The target is a YcnI-like domain-containing protein from Betaproteobacteria.

Target sequence, possibly one domain of the protein: MIRSAVVLALLAGSAQAHVMLQQKYAPAGSDYKAVFQVAHGCDGAATTGLRVIVPAGVTMAKPAARAGWKLDIETAADQRVTAVRWHGGTLPDTQFDEFAMLLSLPAEAGKLYFKVEQWCGKRKIGWTGIPVAGQAEPEHPAPVLELAPAAGSGHHHH

Starting nanobody, numbered sequentially along the chain: QVQLQESGGGLVQAGGSLRLSCAASGTISDENFMGWYRQAPGKERELVAGIFGPGVENYADSVKGRFTISRDNAKNTVYLQMNSLKPEDTAVYYCAVVEFEPVAYGDYTIYWGQGTQVTVSS

Predicted complex (target, then binder):
Amino acid sequence: MIRSAVVLALLAGSAQAHVMLQQKYAPAGSDYKAVFQVAHGCDGAATTGLRVIVPAGVTMAKPAARAGWKLDIETAADQRVTAVRWHGGTLPDTQFDEFAMLLSLPAEAGKLYFKVEQWCGKRKIGWTGIPVAGQAEPEHPAPVLELAPAAGSGHHHH
Amino acid sequence: QVQLQESGGGLVQAGGSLRLSCAASGTISDENFMGWYRQAPGKERELVAGIFGPGVENYADSVKGRFTISRDNAKNTVYLQMNSLKPEDTAVYYCAVVEFEPVAYGDYTIYWGQGTQVTVSS
Repeated sequence: MIRSAVVLALLAGSAQAHVMLQQKYAPAGSDYKAVFQVAHGCDGAATTGLRVIVPAGVTMAKPAARAGWKLDIETAADQRVTAVRWHGGTLPDTQFDEFAMLLSLPAEAGKLYFKVEQWCGKRKIGWTGIPVAGQAEPEHPAPVLELAPAAGSGHHHH
Repeated sequence: QVQLQESGGGLVQAGGSLRLSCAASGTISDENFMGWYRQAPGKERELVAGIFGPGVENYADSVKGRFTISRDNAKNTVYLQMNSLKPEDTAVYYCAVVEFEPVAYGDYTIYWGQGTQVTVSS
């Protein structure tokens, strides 16, 4: 039965193995290098794909090339990048690696969530959970970037 | 209902130092971003230095190595130590506290102080 192994993999992910941003803070409206860190596969299986959904408000996203991986860039009708997918490679469960893209961040401050799909062959882990106040933390949280207000904000409170 | 009281501005000669303080009153979380912004005549207000909830500091390129932000959570106070001041640092300096909603960007509340003048003479 694989149930016990799946539970152990999920628990390991809850402590230190989340897909995470290396830098979790930036000014709104800035240019930012997103670095998604992957430290575990899926229940011991190697990571073979990573798809990052680019949140609304990001006006430019340019993924880093990676030797040994194929790269797909998904765009909306207006040519805005909506997702980036690295696939066709292999990252063993015992190894760590990073997947990067350059972003032009939204002008408004706030919490910016990056939903990530991690593939291990045919298996998928969705790092898509967004916290809700008063509820337990998501089992598979989406990486989050906290954006501080920059210059020229229209919001003023005295 | 957060109110901010800034102090420490003034006139100083180039190469001198000033320390700005910003005391926050009302209910404030130590997880909130606190920052110093400045607005020079004819320019837009810009972020100078900020400190995020876990103590992560951010600085504008023009002040790195000269300015230091720090936060005293017990006093709900943020400080800006300004060393090696230059005439181009002349501006009104504003303290800010930011409360973020958990769900989406663009959904936040920002509280501003009244501002304190810093003037650096050559």

All structures and binding effects described here are predicted by a model, and none is an experimental finding.

Q: The starting nanobody is the first template, the best design so far. What does G106L in CDR3 do to it?

A: The mutant ranks worse. The template's G106 makes a backbone hydrogen bond with target A109, but with leucine the model cannot place the binder reliably. This loop may need glycine's flexibility or small size in its present arrangement.

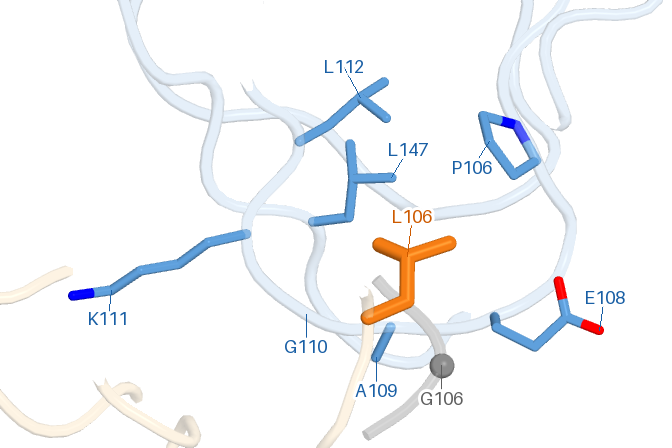
G106L near target A109, G110 and K111, with the old side chain gray, the new one orange and target residues blue. Throughout, dashed lines are the polar contacts of just the one model drawn; a bond that most other predictions lack is treated as absent in the text.

Q: How does Y105F/Y108N, also in CDR3, fare?

A: It scores far below the template. Binder Y105 lies against target P106, E108, G110 and L112, pairs backbones with K111 and hydrogen-bonds to the backbone of A56. Binder Y108 covers target A109 and P149. The mutations remove a hydroxyl from one and the ring from the other, and no dependable complex emerges. Either loss could matter.

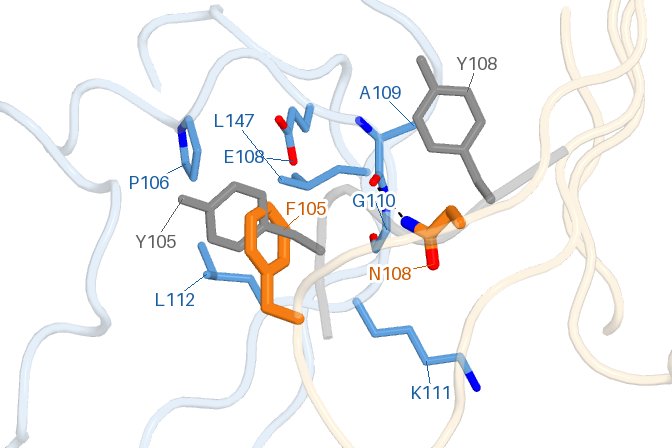
Y105F/Y108N with target P106, E108, A109 and L112.

Q: What happens with F100L in CDR3?

A: The mutant is more likely to bind, by the model, and becomes the template. Leucine keeps the phenylalanine's contacts with target A109, G110 and E146 but gives up K111 and L147. Binder Y105 gains target A109 and a hydrogen bond to the E108 backbone, while losing L112 and its pairing with K111. The smaller hydrophobic side chain may let the loop settle more comfortably.

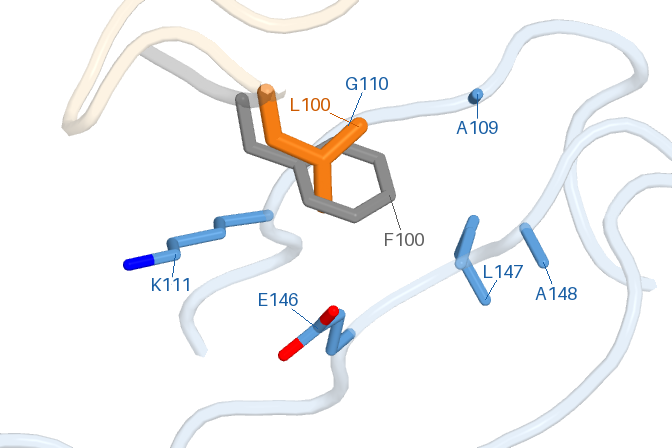
F100L beside target A109, G110, K111 and E146.

Q: What is the effect of N58K/Y108R, in CDR2 and CDR3?

A: It ranks far worse. In the template, N58 touches target P27, while binder Y108 rests on target A109 and P149 and hydrogen-bonds to E108. The mutant's position on the target is uncertain. Long, charged side chains may suit these proline surfaces poorly, though neither mutation is tested alone.

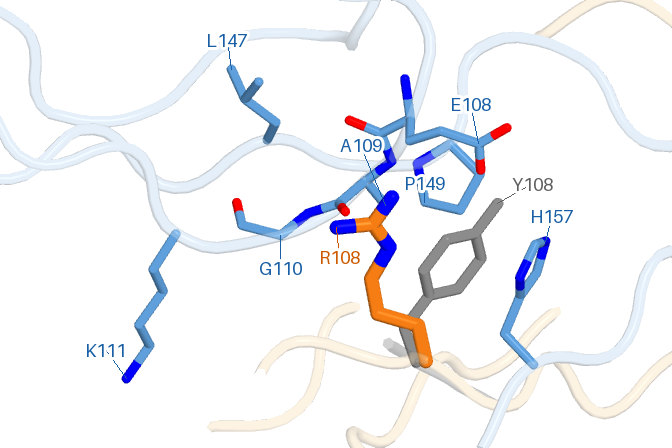
Y108R, laid onto the earlier design's pose, near target E108, A109 and P149.

Q: How does N58F/V103G, in the same two loops, compare?

A: It scores above the template and replaces it. F58 still meets target P27, now with an aromatic ring, a common partner for proline. G103 gives up valine's contact with target I130 and makes a backbone hydrogen bond to Y113, as binder P102 loses its own. Binder L100 reaches target K111, and Y105 recovers L112 and its pairing with K111. The ring, the freer backbone or both could explain the gain.

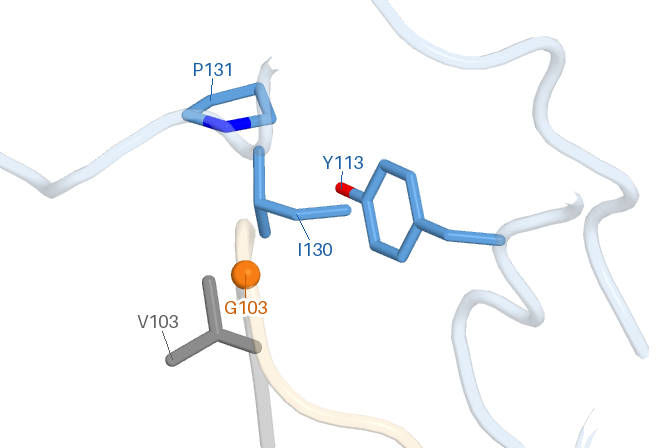
V103G near target Y113, I130 and P131.

Q: What does A104E/G106L/D107S do in CDR3?

A: This mutant ranks better and is carried forward. Where alanine only grazed target K111 and Y113, E104 forms a salt bridge with K115 and lies against I130. Binder L106 fills a site lined by target P106, E108, A109, G110, K111 and L112, while Y105 withdraws from P106 and E108. S107, like the aspartate before it, makes only faint contact.

Leucine seems to take over the tyrosine's site. Since G106L alone ranks worse in the starting nanobody, its value apparently depends on the other mutations now present.

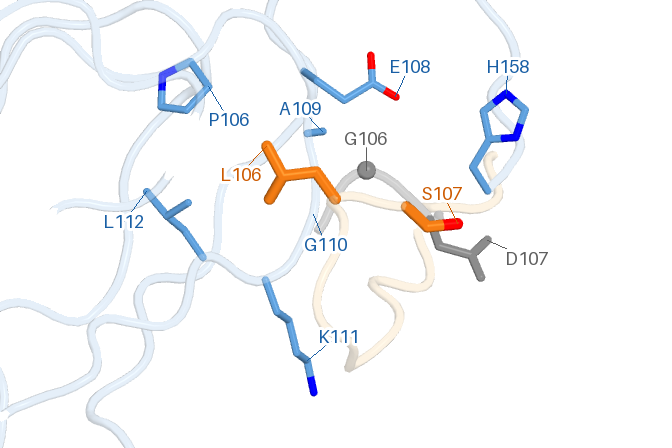
G106L/D107S with target P106, E108, A109, G110, K111 and L112.

Q: What comes of D30K/E101P/P102A, spanning CDR1 and CDR3?

A: It ranks about level, so the template stays. Binder position 30 has no lasting target contact with either charge, position 101 still only brushes target K111, and A102 touches P131 as proline did. Binder I110 settles against target P149, with no evident benefit.

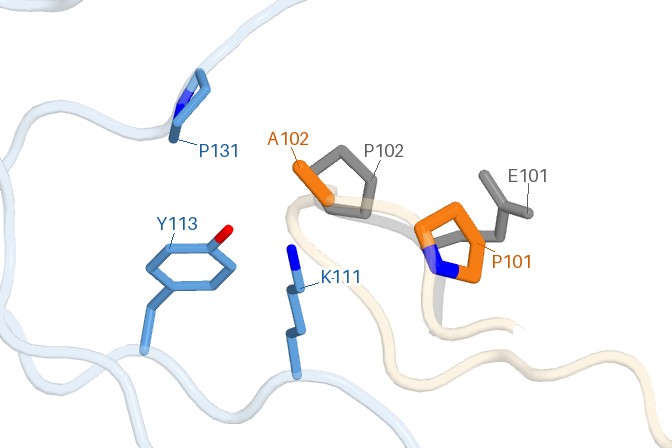
E101P/P102A near target K111, Y113 and P131.

Q: How does V98T, at the base of CDR3, perform?

A: The mutant is less likely to bind, by the model. Both residues touch target P149, so the contacts alone do not explain the drop. Threonine has valine's shape but swaps a methyl for a hydroxyl, which may be a poorer match for the nonpolar proline ring in this setting.

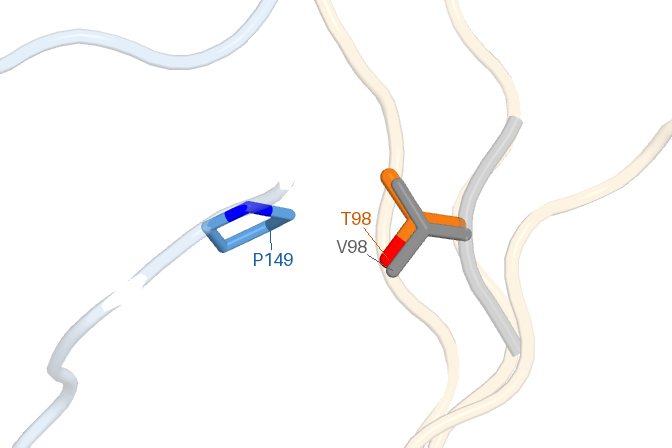
V98T beside target P149.

Q: And V98T/I110D, both in CDR3?

A: It scores far below the template, and the model finds no trustworthy placement. Binder V98 rests on target P149, and I110 skims the same residue. Making both polar could weaken this hydrophobic patch, but there are no reliable new contacts to confirm that.

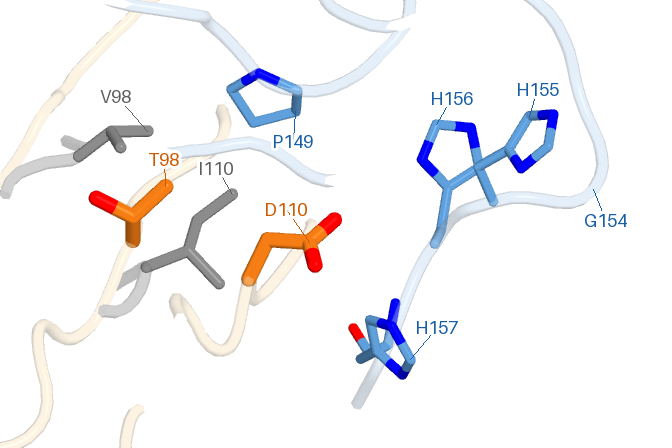
V98T/I110D near target P149, G154 and H156.

Q: What follows from F52T/F58L/G103I, across CDR2 and CDR3?

A: The mutant ranks far worse, and the binder shifts on the target. T52 keeps target Y25 but loses A26 and A148, while L58 spreads over Y25, A26 and P27. I103, replacing a glycine with only light contacts, pairs backbones with target K111 and enters the P106, E108, G110 and L112 site that holds L106 in the template. Binder E104 loses its salt bridge with target K115, and P54 leaves Y25. The new contacts apparently fail to repay these losses, though no single mutation can be blamed.

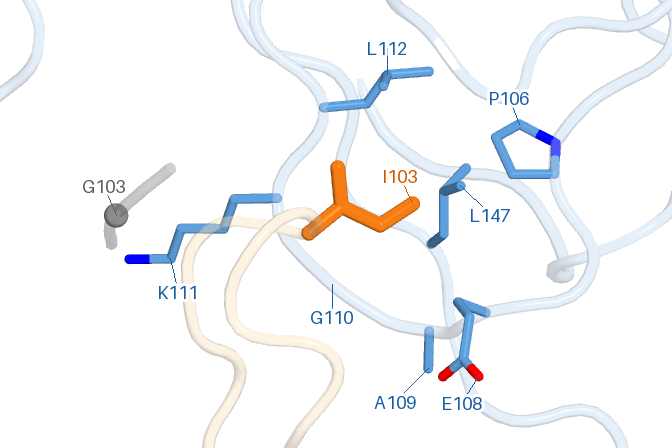
G103I near target P106, E108, K111 and L112, with the old binder laid onto the new pose.

Q: How does F52L/V98I, in CDR2 and CDR3, fare?

A: It falls far below the template, again with a displaced binder. L52 retains target Y25 and A148 but loses A26, and I98 still touches P149. In the framework, Y37 loses its contact and hydrogen bond with target P149, and R45 loses its backbone pairing with G152. Both mutations keep hydrophobic character, so shape is the likelier problem, whether from the missing ring or the added bulk.

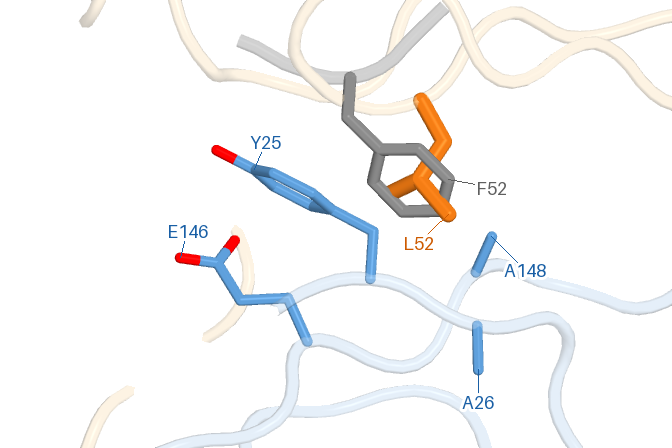
F52L beside target Y25, A26 and A148.

Q: What does P102A do on its own?

A: It scores about the same as the template. Alanine touches target Y113 where proline touched P131. Binder L100 gains target L147, and E104 loses I130. These small trades suggest that CDR3 does not depend on proline's rigidity here.

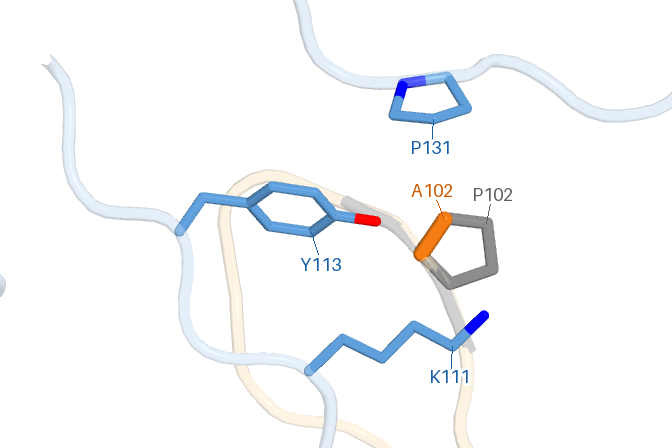
P102A near target K111, Y113 and P131.

Q: What is the result of L106F in CDR3?

A: By the model, this mutant is less likely to bind. Phenylalanine keeps target P106, E108, G110 and L112 but loses leucine's contacts with A109 and K111. With the loop in this arrangement, a branched side chain seems to fit the site better than a larger, flat ring.

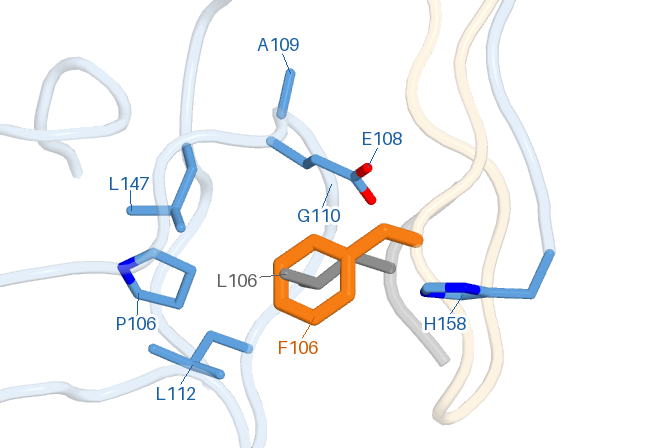
L106F with target P106, E108, A109, G110 and L112.

Q: How does V98T/Y105K/I110D, all in CDR3, compare?

A: It ranks roughly even with the template. T98 stays on target P149, and binder L100 gains L147. K105 and D110 have no persistent target contacts, where Y105 only grazed H158 and I110 grazed P149. Tyrosine therefore seems dispensable at 105 by now. The contacts do not explain why adding Y105K offsets the large drop of V98T/I110D, and the result shows that polarity near target P149 is not always costly.

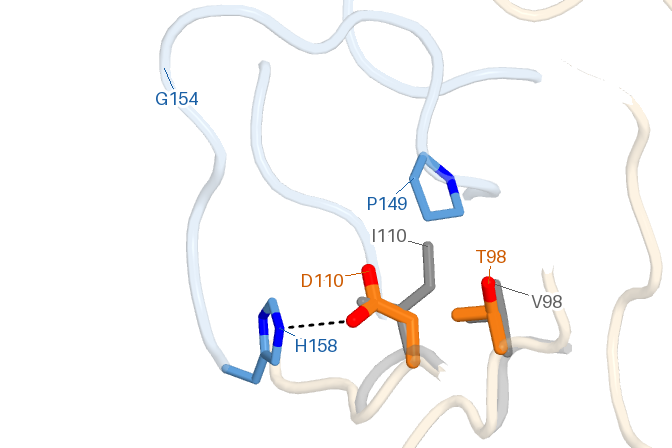
V98T/I110D near target P149, G154 and H158.

Q: What about I110D alone?

A: Its rank is essentially unchanged. Aspartate trades isoleucine's faint contact with target P149 for equally faint ones with S153 and H156. Binder L47 gains target P27, and L100 and L106 gain L147. Position 110 appears peripheral, so the drop with V98T/I110D seems to belong to that combination.

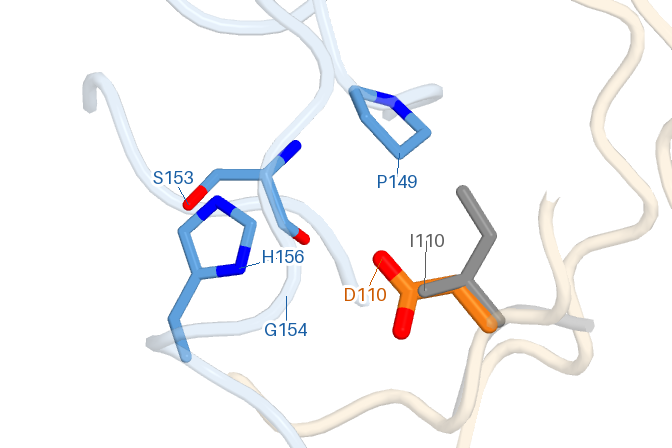
I110D near target P149, S153 and H156.

Q: What does E31D in CDR1 do?

A: It scores on a par with the template. Neither acidic residue stays in touch with the target, so shortening the side chain plausibly matters little. Binder L100 again picks up target L147 without a gain in rank.

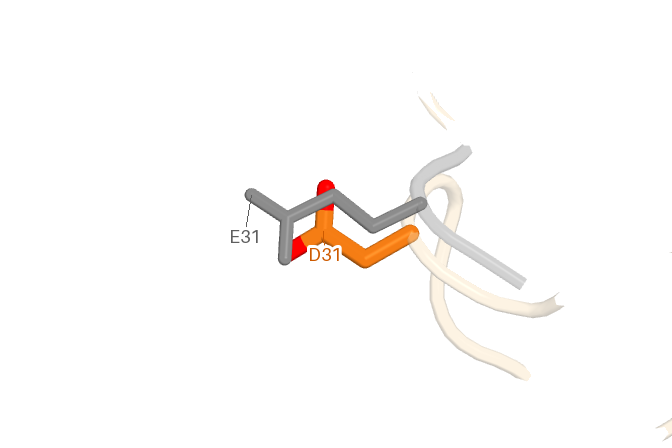
E31D, with no target residue close enough to be drawn.

Q: How does F52W in CDR2 perform?

A: It ranks about equal, and the template stays. Tryptophan covers target Y25, A26 and A148, just as phenylalanine does. The surface seems to accept a larger ring without rewarding it.

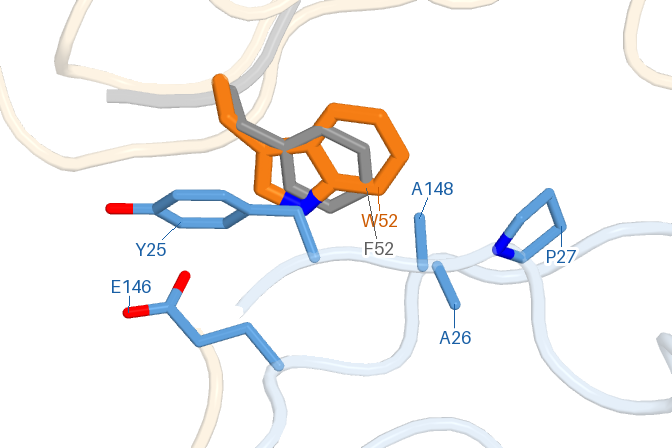
F52W beside target Y25, A26 and A148.

The best design overall carries N58F/F100L/V103G/A104E/G106L/D107S. It ranks far better than the starting nanobody, and its interface is predicted with confidence.

Final sequence: QVQLQESGGGLVQAGGSLRLSCAASGTISDENFMGWYRQAPGKERELVAGIFGPGVEFYADSVKGRFTISRDNAKNTVYLQMNSLKPEDTAVYYCAVVELEPGEYLSYTIYWGQGTQVTVSS

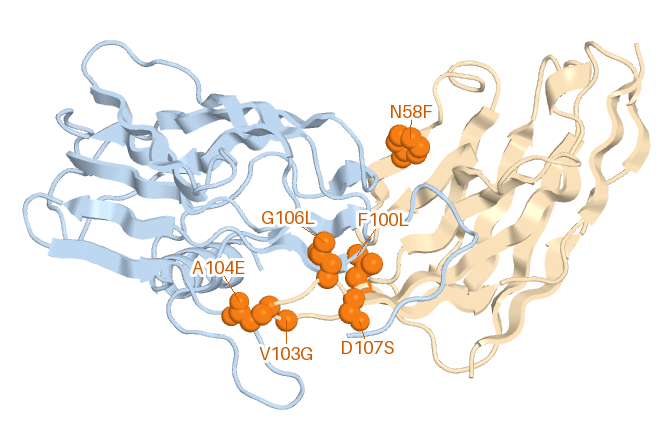
The final complex, with the target pale blue, the binder pale orange and side chains that differ from the start as orange spheres.

The predictions favor a binder that covers the target's Y25, A26 and P27 with aromatic and hydrophobic CDR2 residues. Position 52 takes phenylalanine or tryptophan, flanked by P54 and V56, and F58 sits on target P27. Both mutants with a smaller, nonaromatic residue at 52 rank far worse, although each carries other mutations.

In CDR3, the predictions favor leucine over phenylalanine at both 100, against target G110, K111 and E146, and 106, in the site between target P106 and L112. L106 succeeds in a loop that also has a flexible G103, S107 and an acidic E104 paired with target K115, so these are best kept together.

Target P149 is held by binder Y37, V98 and Y108, while framework R45 and L47 pair backbones with target G152 and A150. Valine is the safest choice at 98, and tyrosine at 108, since both mutants that replace it score far lower. Binder positions 30, 31, 101, 102, 105 and 110 tolerate change in the final design, at least in some combinations. The predictions argue against removing the rings at 52 and 108, enlarging the leucines at 100 and 106, and assuming that a mutation behaves alike in every template.